# Side-chain preferences of a minibinder against a Facklamia cupin domain

A loop histidine marks the site considered here on the Cupin 2 conserved barrel domain-containing protein from Facklamia. Both an early loop and the last residue of a 90-residue minibinder meet it. All structures and binding effects described here are computed predictions, and none is an experimental measurement.

Target sequence: MNFYQTEKSGPLAKNIVQKVGQTVTYLNLKAGSETGWHDVPYSVIVVPFEGELIFQAEDESQVIHPGHFVEMEPGERHNVIAKRDSGVIVVKSKLDKKVN

Starting binder sequence: GITYQTFTVETNMGIITLDNAKIEIKEKDDYYEVSFKGYVIFETENSDGTISVDSGDFDMTIIILKSEFSSDEADDLISEAKELLRTALL

Predicted complex (target, then binder):
């Protein structure tokens, strides 16, 4: 069992948990920056611990901040715009099977 | 093993450049761990065409499964790990 803590002035990017099939990444996003539209081949959970983000999918968008989180399926296109300096925990998982 | 490199990767979120980054390869039973540690300059292109620049500490580890990658040469592992960095952030 391992315990972790987030910090407001942490690194720009740090892999904090790395194992086969699942990663947990600390990521800092500077105010006004955006990721651009893209997708990844993983199930992704994004948990903000600081700041405010516009999280965009193809058919909707929402403002998220601490207390909210986002779940994405593999291949879902997204764009993220930081309204303020923001910190997020990004959990990526490669799930072996889906229930039909 | 440990080596040091200056390199640029065009990620799906922007361009990262690391200067003299520490690159470490650790071998496990079924996979390799390739870690990149150093100071990063991160450049993103905004929708108006301007470039946003940020910088800070960077400490990322990439897993390469032996079942999915046939080489054990350091240069090949580092090159594959850099390719996998392109989608490792968000």

The histidine is target His38. In the starting model, the binder's sixth strand pairs with the backbone of target Leu12, Ala13 and Asn15, while its C-terminal tail lies against target Leu27, Val80 and Val90. Each variant is made from and compared with the template, meaning the best design so far.

## The sixth strand and its surroundings

After S47D/V53G/F58L/I63T, the binder is predicted to bind far more loosely. In the template, binder Phe58 rests on target Ala13, and binder Ile63 spans target Gln18, Lys19 and Val20. The variant cannot be placed reliably, so its contacts are unknown. Smaller side chains and a flexible glycine may undermine the strand, but no edit is isolated, and none is kept.

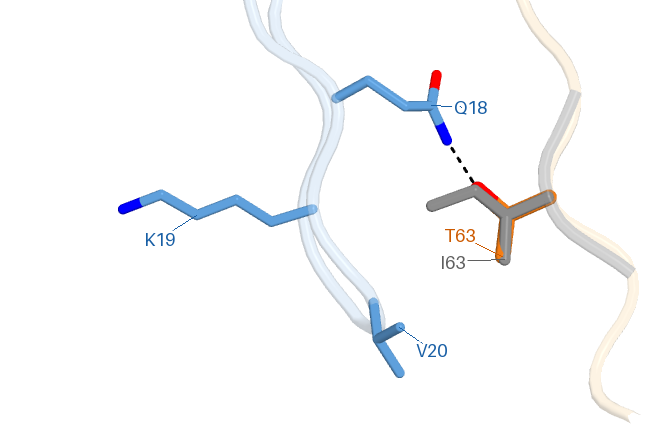
I63T beside target Gln18, Lys19 and Val20, with the old side chain in gray, the new one in orange and target residues in blue. Here and below, any dashes link polar atoms that lie close in one sampled model; the text follows the consensus of the predictions, so the two can differ.

Q5I/N12S/K22E/L90I strongly disfavors binding in the model and is discarded. Binder positions 5 and 22 make no lasting target contact, and Ser12 meets target His38 as Asn12 does. Binder Ile90 adds target Val46 to its packing but loses a backbone hydrogen bond to His38. A β-branched residue may seat the terminus less well, although the other edits could contribute.

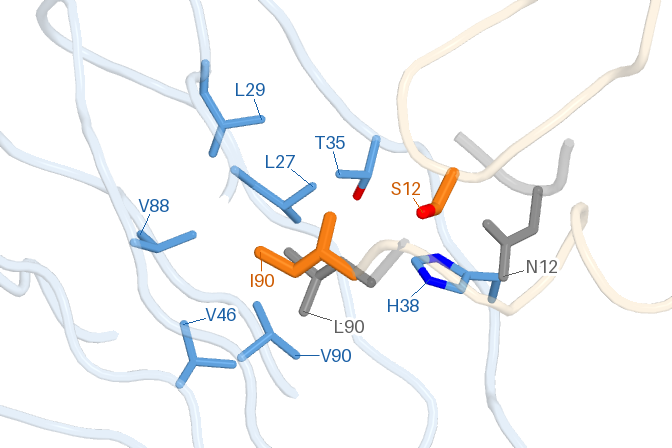
L90I and N12S with target Leu27, His38, Val46, Val90 and nearby residues.

If the binder takes on V53E/D59V, its engagement with the target is expected to be impaired, so the template stands. Binder position 53 retains its backbone hydrogen bond to target Lys30. Binder Val59 still pairs with target Ala13 and Asn15 and now touches Lys14. No lost contact explains the result, though removing a negative charge beside that lysine may be unfavorable.

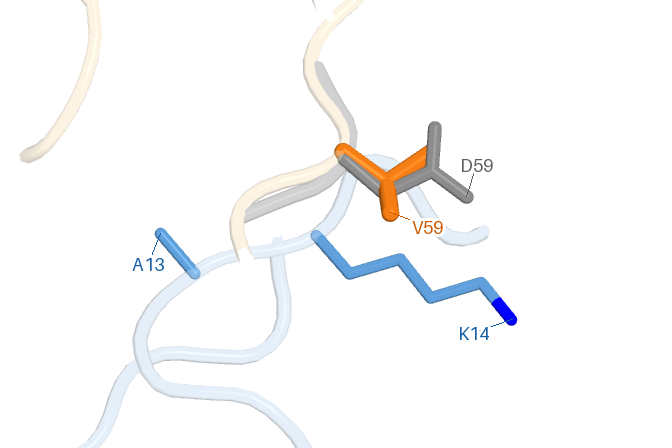
D59V beside target Ala13 and Lys14.

After D57E, the binder is predicted to bind about as before, and the edit is not adopted. Like the aspartate, binder Glu57 lies on target Pro11 and pairs with Leu12 and Ala13. Those hydrogen bonds use main-chain atoms, which probably explains the tolerance for a longer acid. Binder Met13 loses contact with target Leu27 at no evident cost.

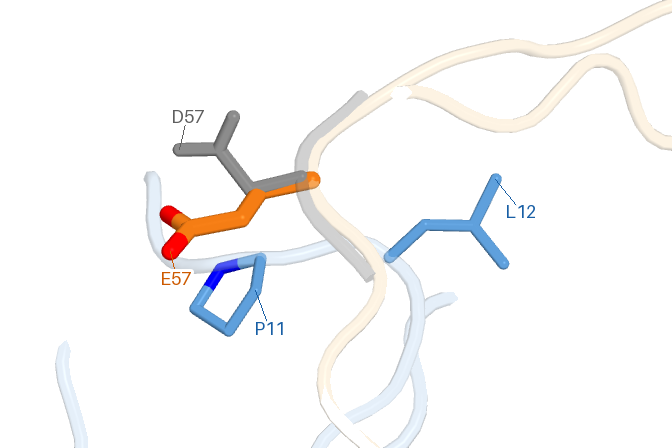
D57E beside target Pro11 and Leu12.

F42L/V53E/D54N/D57E, within the binding region, favors binding in the model, and this variant becomes the template. Binder Asn54 keeps its packing on target Leu12 and Lys30 and adds a hydrogen bond to the Asn28 backbone, plausibly because an amide can donate where a carboxylate cannot. Binder Leu42 and Glu57 preserve the earlier contacts, Glu53 only grazes target Lys30, and binder Ser52 gains a hydrogen bond to the target Gly32 backbone. The credit belongs to the edits as a set.

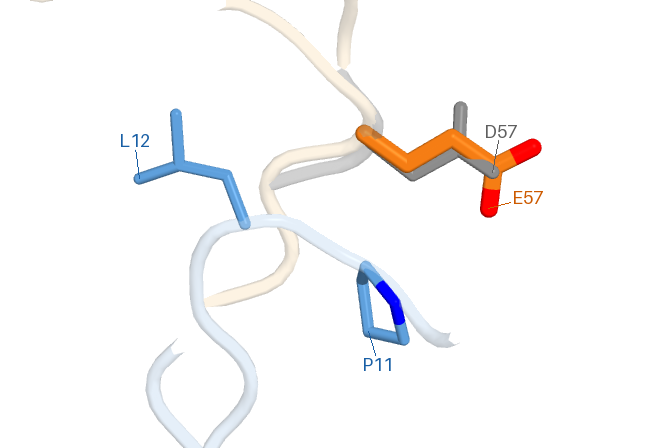
D57E, one of the combined edits, with target Pro11 and Leu12.

If the binder takes on D59T, its predicted engagement is severely impaired, and Asp59 stays. Binder Thr59 maintains the strand pairing but gives up the packing on target Lys14 that Asp59 makes in this template. Hydrogen bonds from binder Asn54, Leu89 and Leu90 to target Asn28, Lys92 and His78, respectively, also disappear. An acid beside Lys14 may help position the binder as a whole.

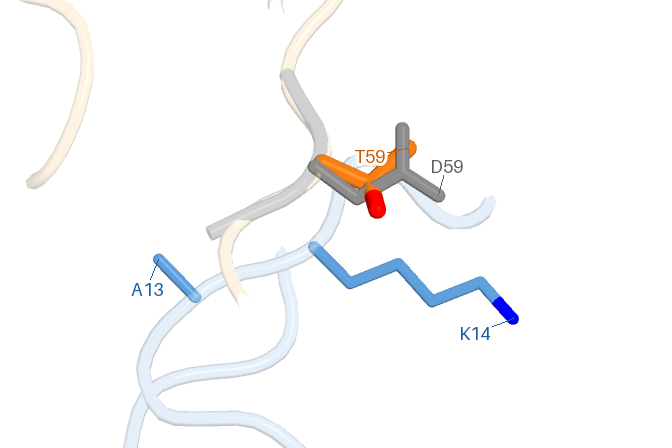
D59T next to target Ala13 and Lys14.

After N54D/E57Y/D59E/M60E, the binder is expected to bind much more weakly, and the template is retained. No dependable complex emerges for comparison. In the template, binder Met60 lies across target Ala13, Lys14, Asn15 and Thr25. A glutamate there may be costly to strip of water, and Asp54 lacks the amide donor, but their effects cannot be separated from the rest.

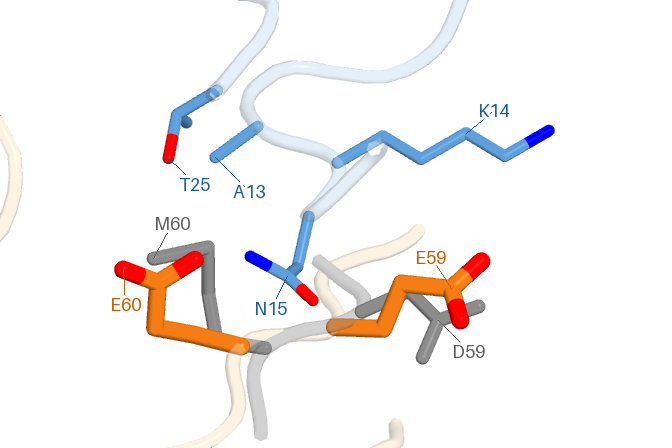
D59E and M60E with target Ala13, Lys14, Asn15 and Thr25.

## The tail, the loops and the strand edge

N12F/L89F is predicted to disfavor binding and is not kept. Binder Phe12 remains against target His38. Binder Phe89 reaches target Ala13 as well as Leu27, but loses the backbone hydrogen bond to Lys92, and binder Thr87 leaves target Val40. The added aromatic bulk may shift the tail, with either ring potentially responsible.

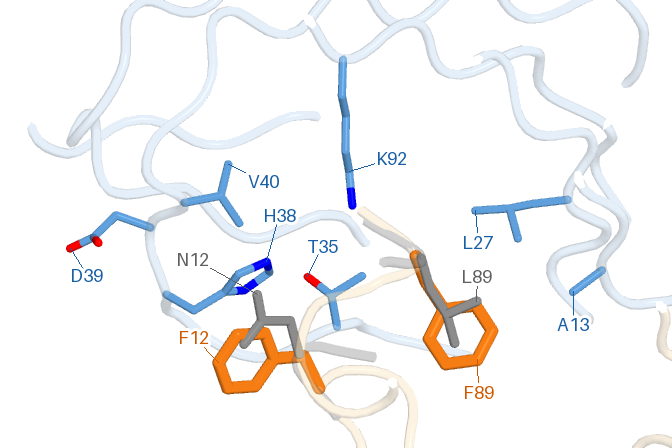
L89F and N12F among target residues including Ala13, Leu27, His38 and Lys92.

If the binder takes on A88E/L89K, its modelled engagement is greatly impaired, leaving the template unchanged. Binder Glu88 finds a hydrogen bond to target Tyr42, but both edited positions lose their backbone bonds to target Lys92. Binder Lys89 also abandons the leucine's packing on target Leu27. Charged side chains seem poorly suited to a tail that covers nonpolar surface.

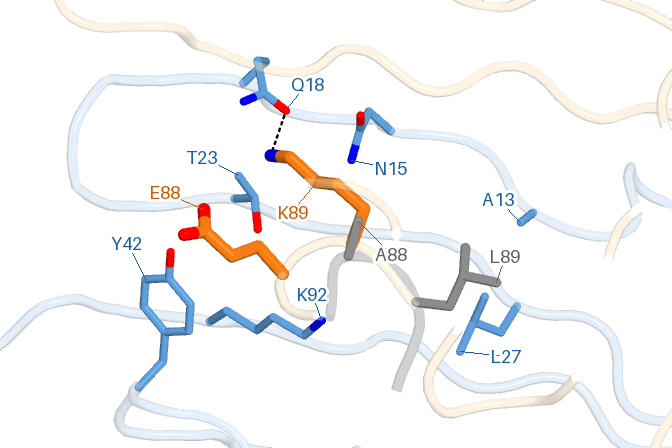
L89K and A88E near target Leu27, Tyr42, Lys92 and neighboring residues.

After S47A/E53R/E57L/D59N, the binder is predicted to bind more loosely, and the edits are dropped. Binder Ala47 loses a backbone hydrogen bond to target Glu34, and binder Arg53 makes no persistent contact. Binder Leu57 and Asn59 preserve the strand pairing, but Asn59 no longer touches target Lys14. Removing acids near target Lys14 and Lys30 may weaken electrostatic attraction.

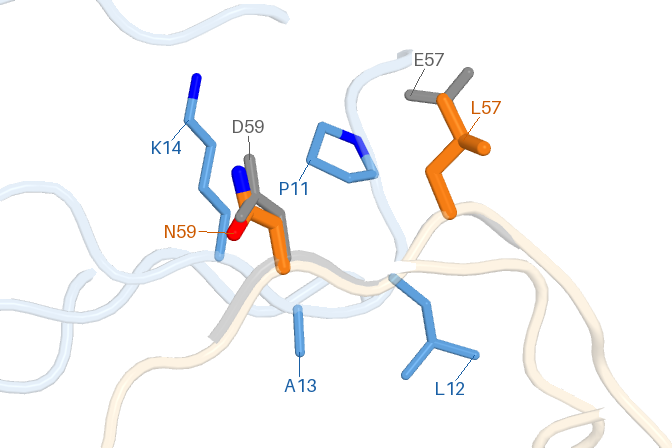
E57L and D59N along target Pro11, Leu12, Ala13 and Lys14.

D59E has a roughly neutral influence on computed binding, so the template keeps Asp59. Binder Glu59 retains the strand pairing and the packing on target Lys14, and adds a salt bridge to that lysine, while binder Ser52 loses its bond to target Gly32. Set against D59T, this suggests that negative charge matters more here than side-chain length.

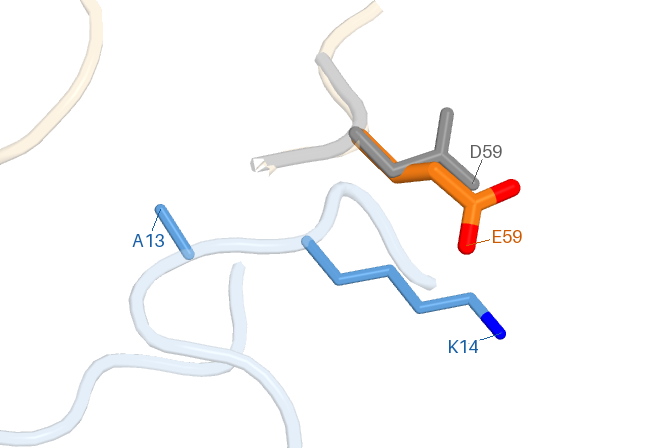
D59E alongside target Ala13 and Lys14.

If the binder takes on N46F/E57Y/I63T/L90Y, its engagement is expected to be sharply impaired, and the variant is set aside. Binder Tyr90 touches more of the target, adding Leu27, Thr35 and Val46, but its backbone bonds to Lys92 instead of His38 and His78. Binder Tyr57 loses pairing with target Ala13, and binder Thr63 trades packing on target Lys19 for a hydrogen bond to Gln18. The wider packing may come at the price of a displaced backbone.

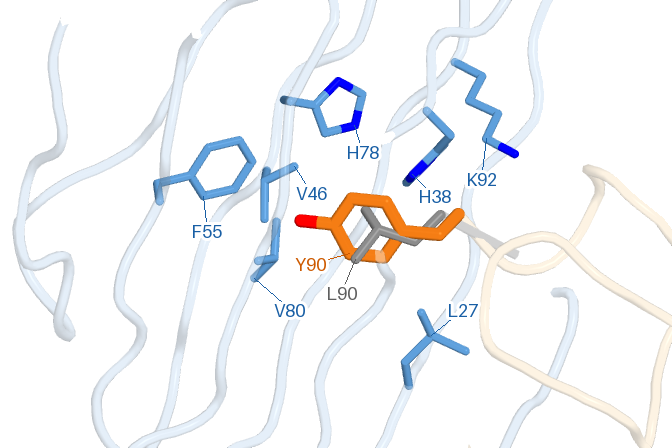
L90Y among target residues including Leu27, His38, Val46, His78 and Lys92.

After T44I/N54T, the binder is predicted to bind less tightly, and neither edit is kept. Binder position 44 shifts from target Glu34 to Ser33. Binder Thr54 still meets target Lys30 but loses Leu12 and the hydrogen bond to Asn28, perhaps because its hydroxyl has less reach than an amide. Binder Ser47 and Ser52 also lose contacts along the target loop from Gly32 to Glu34.

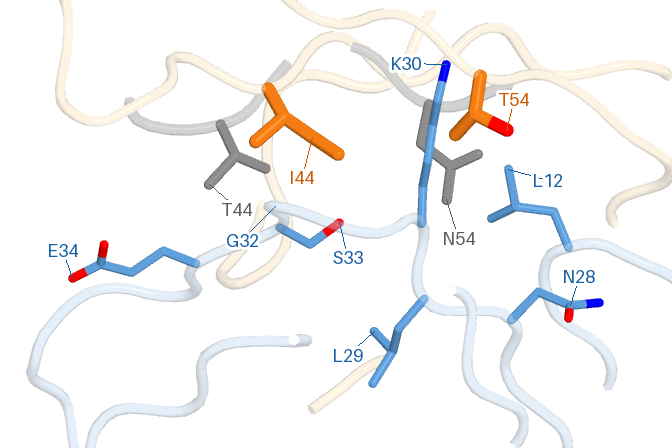
N54T and T44I with target Leu12, Asn28, Lys30, Ser33, Glu34 and their neighbors.

E57S/F58I/A88Y/L89F heavily disfavors binding in the model, so the template stands. In the tail, binder Tyr88 gains a hydrogen bond to target Asn15, and binder Phe89 adds packing on target Ala13. On the strand, however, binder Ser57 loses target Pro11 and the pairing with Ala13, binder Ile58 scarcely reaches Ala13, and binder Asn54 releases target Leu12 and Asn28. The gains at the tail apparently cannot offset a loosened strand.

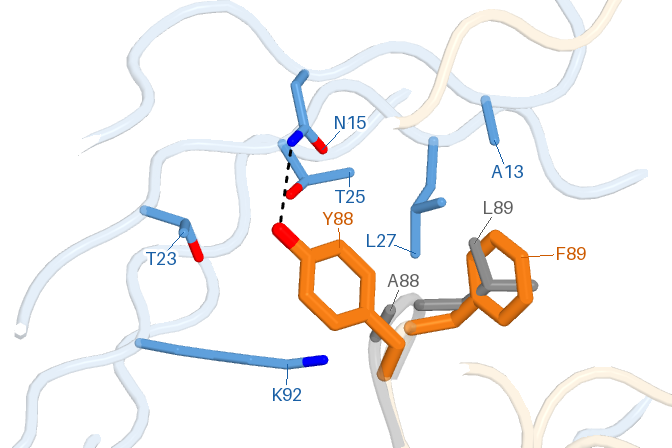
L89F and A88Y near target residues including Ala13, Asn15, Leu27 and Lys92.

If the binder takes on F58W, its predicted engagement is essentially preserved, and Phe58 is retained. The larger ring covers target Leu12 in addition to Ala13, and binder Asn12 gains a hydrogen bond to the target Asp39 backbone. Binder Ser52 and Asn54 lose their bonds to target Gly32 and Asn28, so gains and losses may cancel.

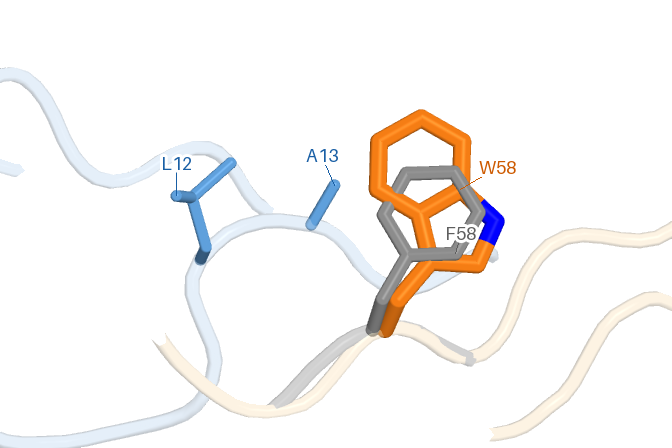
F58W beside target Leu12 and Ala13.

## The fifth strand and the tail

After V40A/L89M, the binder is predicted to bind tighter, and both edits enter the template. Binder Ala40 largely withdraws from target Leu12. Binder Met89 spans target Ala13 and Leu27, though without the backbone bond to Lys92, and binder Asn46 settles against target Glu34. Flexible methionine may fit this surface better than phenylalanine, which reaches the same residues, but its effect is not separated from that of V40A.

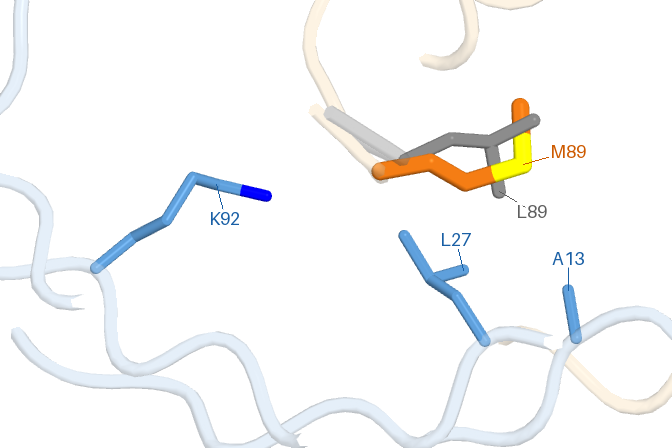
L89M with target Ala13, Leu27 and Lys92.

S47G/S52T/L65I/M89Y is expected to disfavor binding and is not carried forward. Binder Tyr89 holds target Leu27 but loses Ala13, and binder Gly47 lacks the hydroxyl that bonds to target Glu34. Binder Thr52 adds contact with target Lys30, while binder Ile65 stays on target Val20. The losses at positions 47 and 89 are both plausible causes.

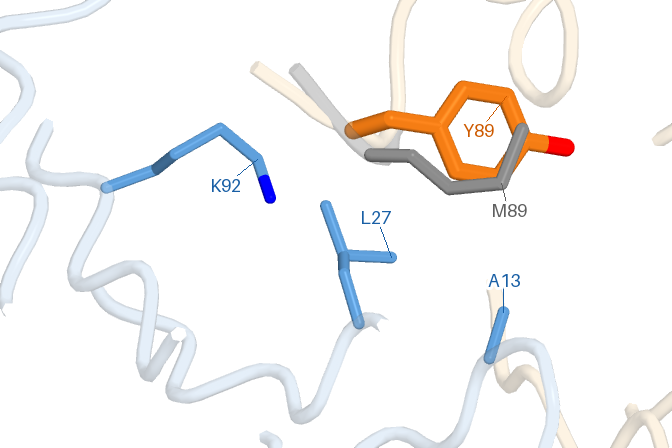
M89Y with target Ala13, Leu27 and Lys92.

If the binder takes on T44S, its modelled engagement is enhanced, and the variant becomes the template. Serine keeps the hydroxyl of binder Thr44 and sheds its methyl group. Both residues only brush target Ser33 and Glu34, so the contacts at this position do not explain the gain.

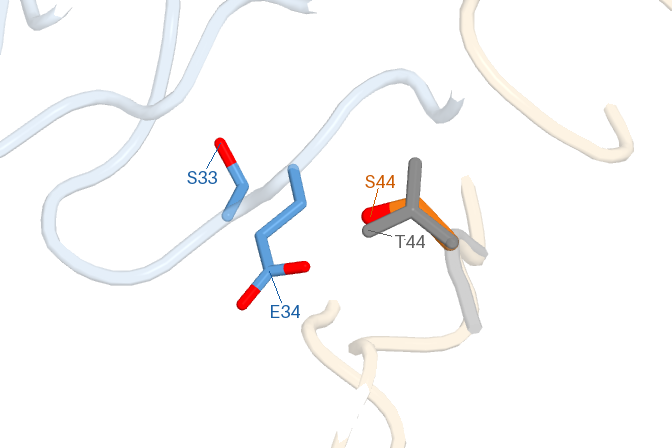
T44S beside target Ser33 and Glu34.

## The whole interface

The best design overall carries V40A/F42L/T44S/V53E/D54N/D57E/L89M. It is predicted to bind far better than the starting design, and its interface is modelled with confidence.

Final binder sequence: GITYQTFTVETNMGIITLDNAKIEIKEKDDYYEVSFKGYAILESENSDGTISENSGEFDMTIIILKSEFSSDEADDLISEAKELLRTAML

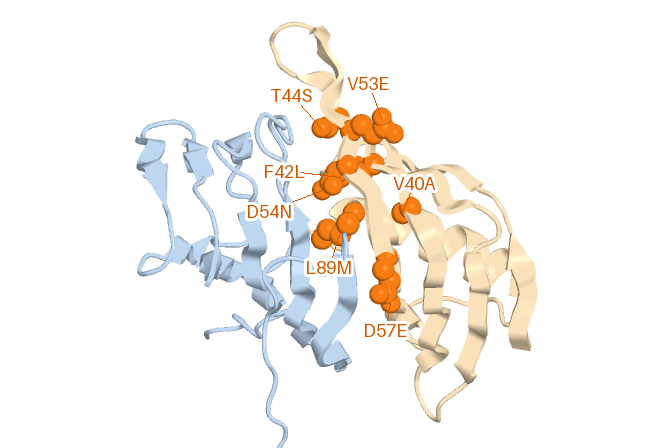
The final complex, with the target in pale blue, the binder in pale orange and side chains that differ from the start as orange spheres.

The predictions favor a binder strand that pairs through positions 57 and 59 with target Leu12, Ala13 and Asn15. Either aspartate or glutamate serves at each position, and an acid at 59, beside target Lys14, is the clearest preference. Binder position 58 accepts phenylalanine or tryptophan over target Ala13. Nonpolar Met60, Ile63 and Leu65 continue the binder's packing as far as target Val20.

Around the target segment from Asn28 to Glu34, the favored binder residues are mostly compact and polar: Ser44, Asn46, Ser47 and Asn54. Of these, only Ser44 is supported by an isolated edit. The favored tail has a small Ala88, a flexible nonpolar Met89 against target Ala13 and Leu27, and a Leu90 that rests on target Val80 and Val90 while its backbone bonds to His38 and His78.

The predictions argue against removing the acid at binder position 59. On the weaker evidence of combined edits, they also disfavor charge at 60, threonine at 63, and charged or aromatic residues in the tail. Extra side-chain contact is no assurance of better predicted binding, particularly when the strand pairing or the terminal bonds to the target histidines give way.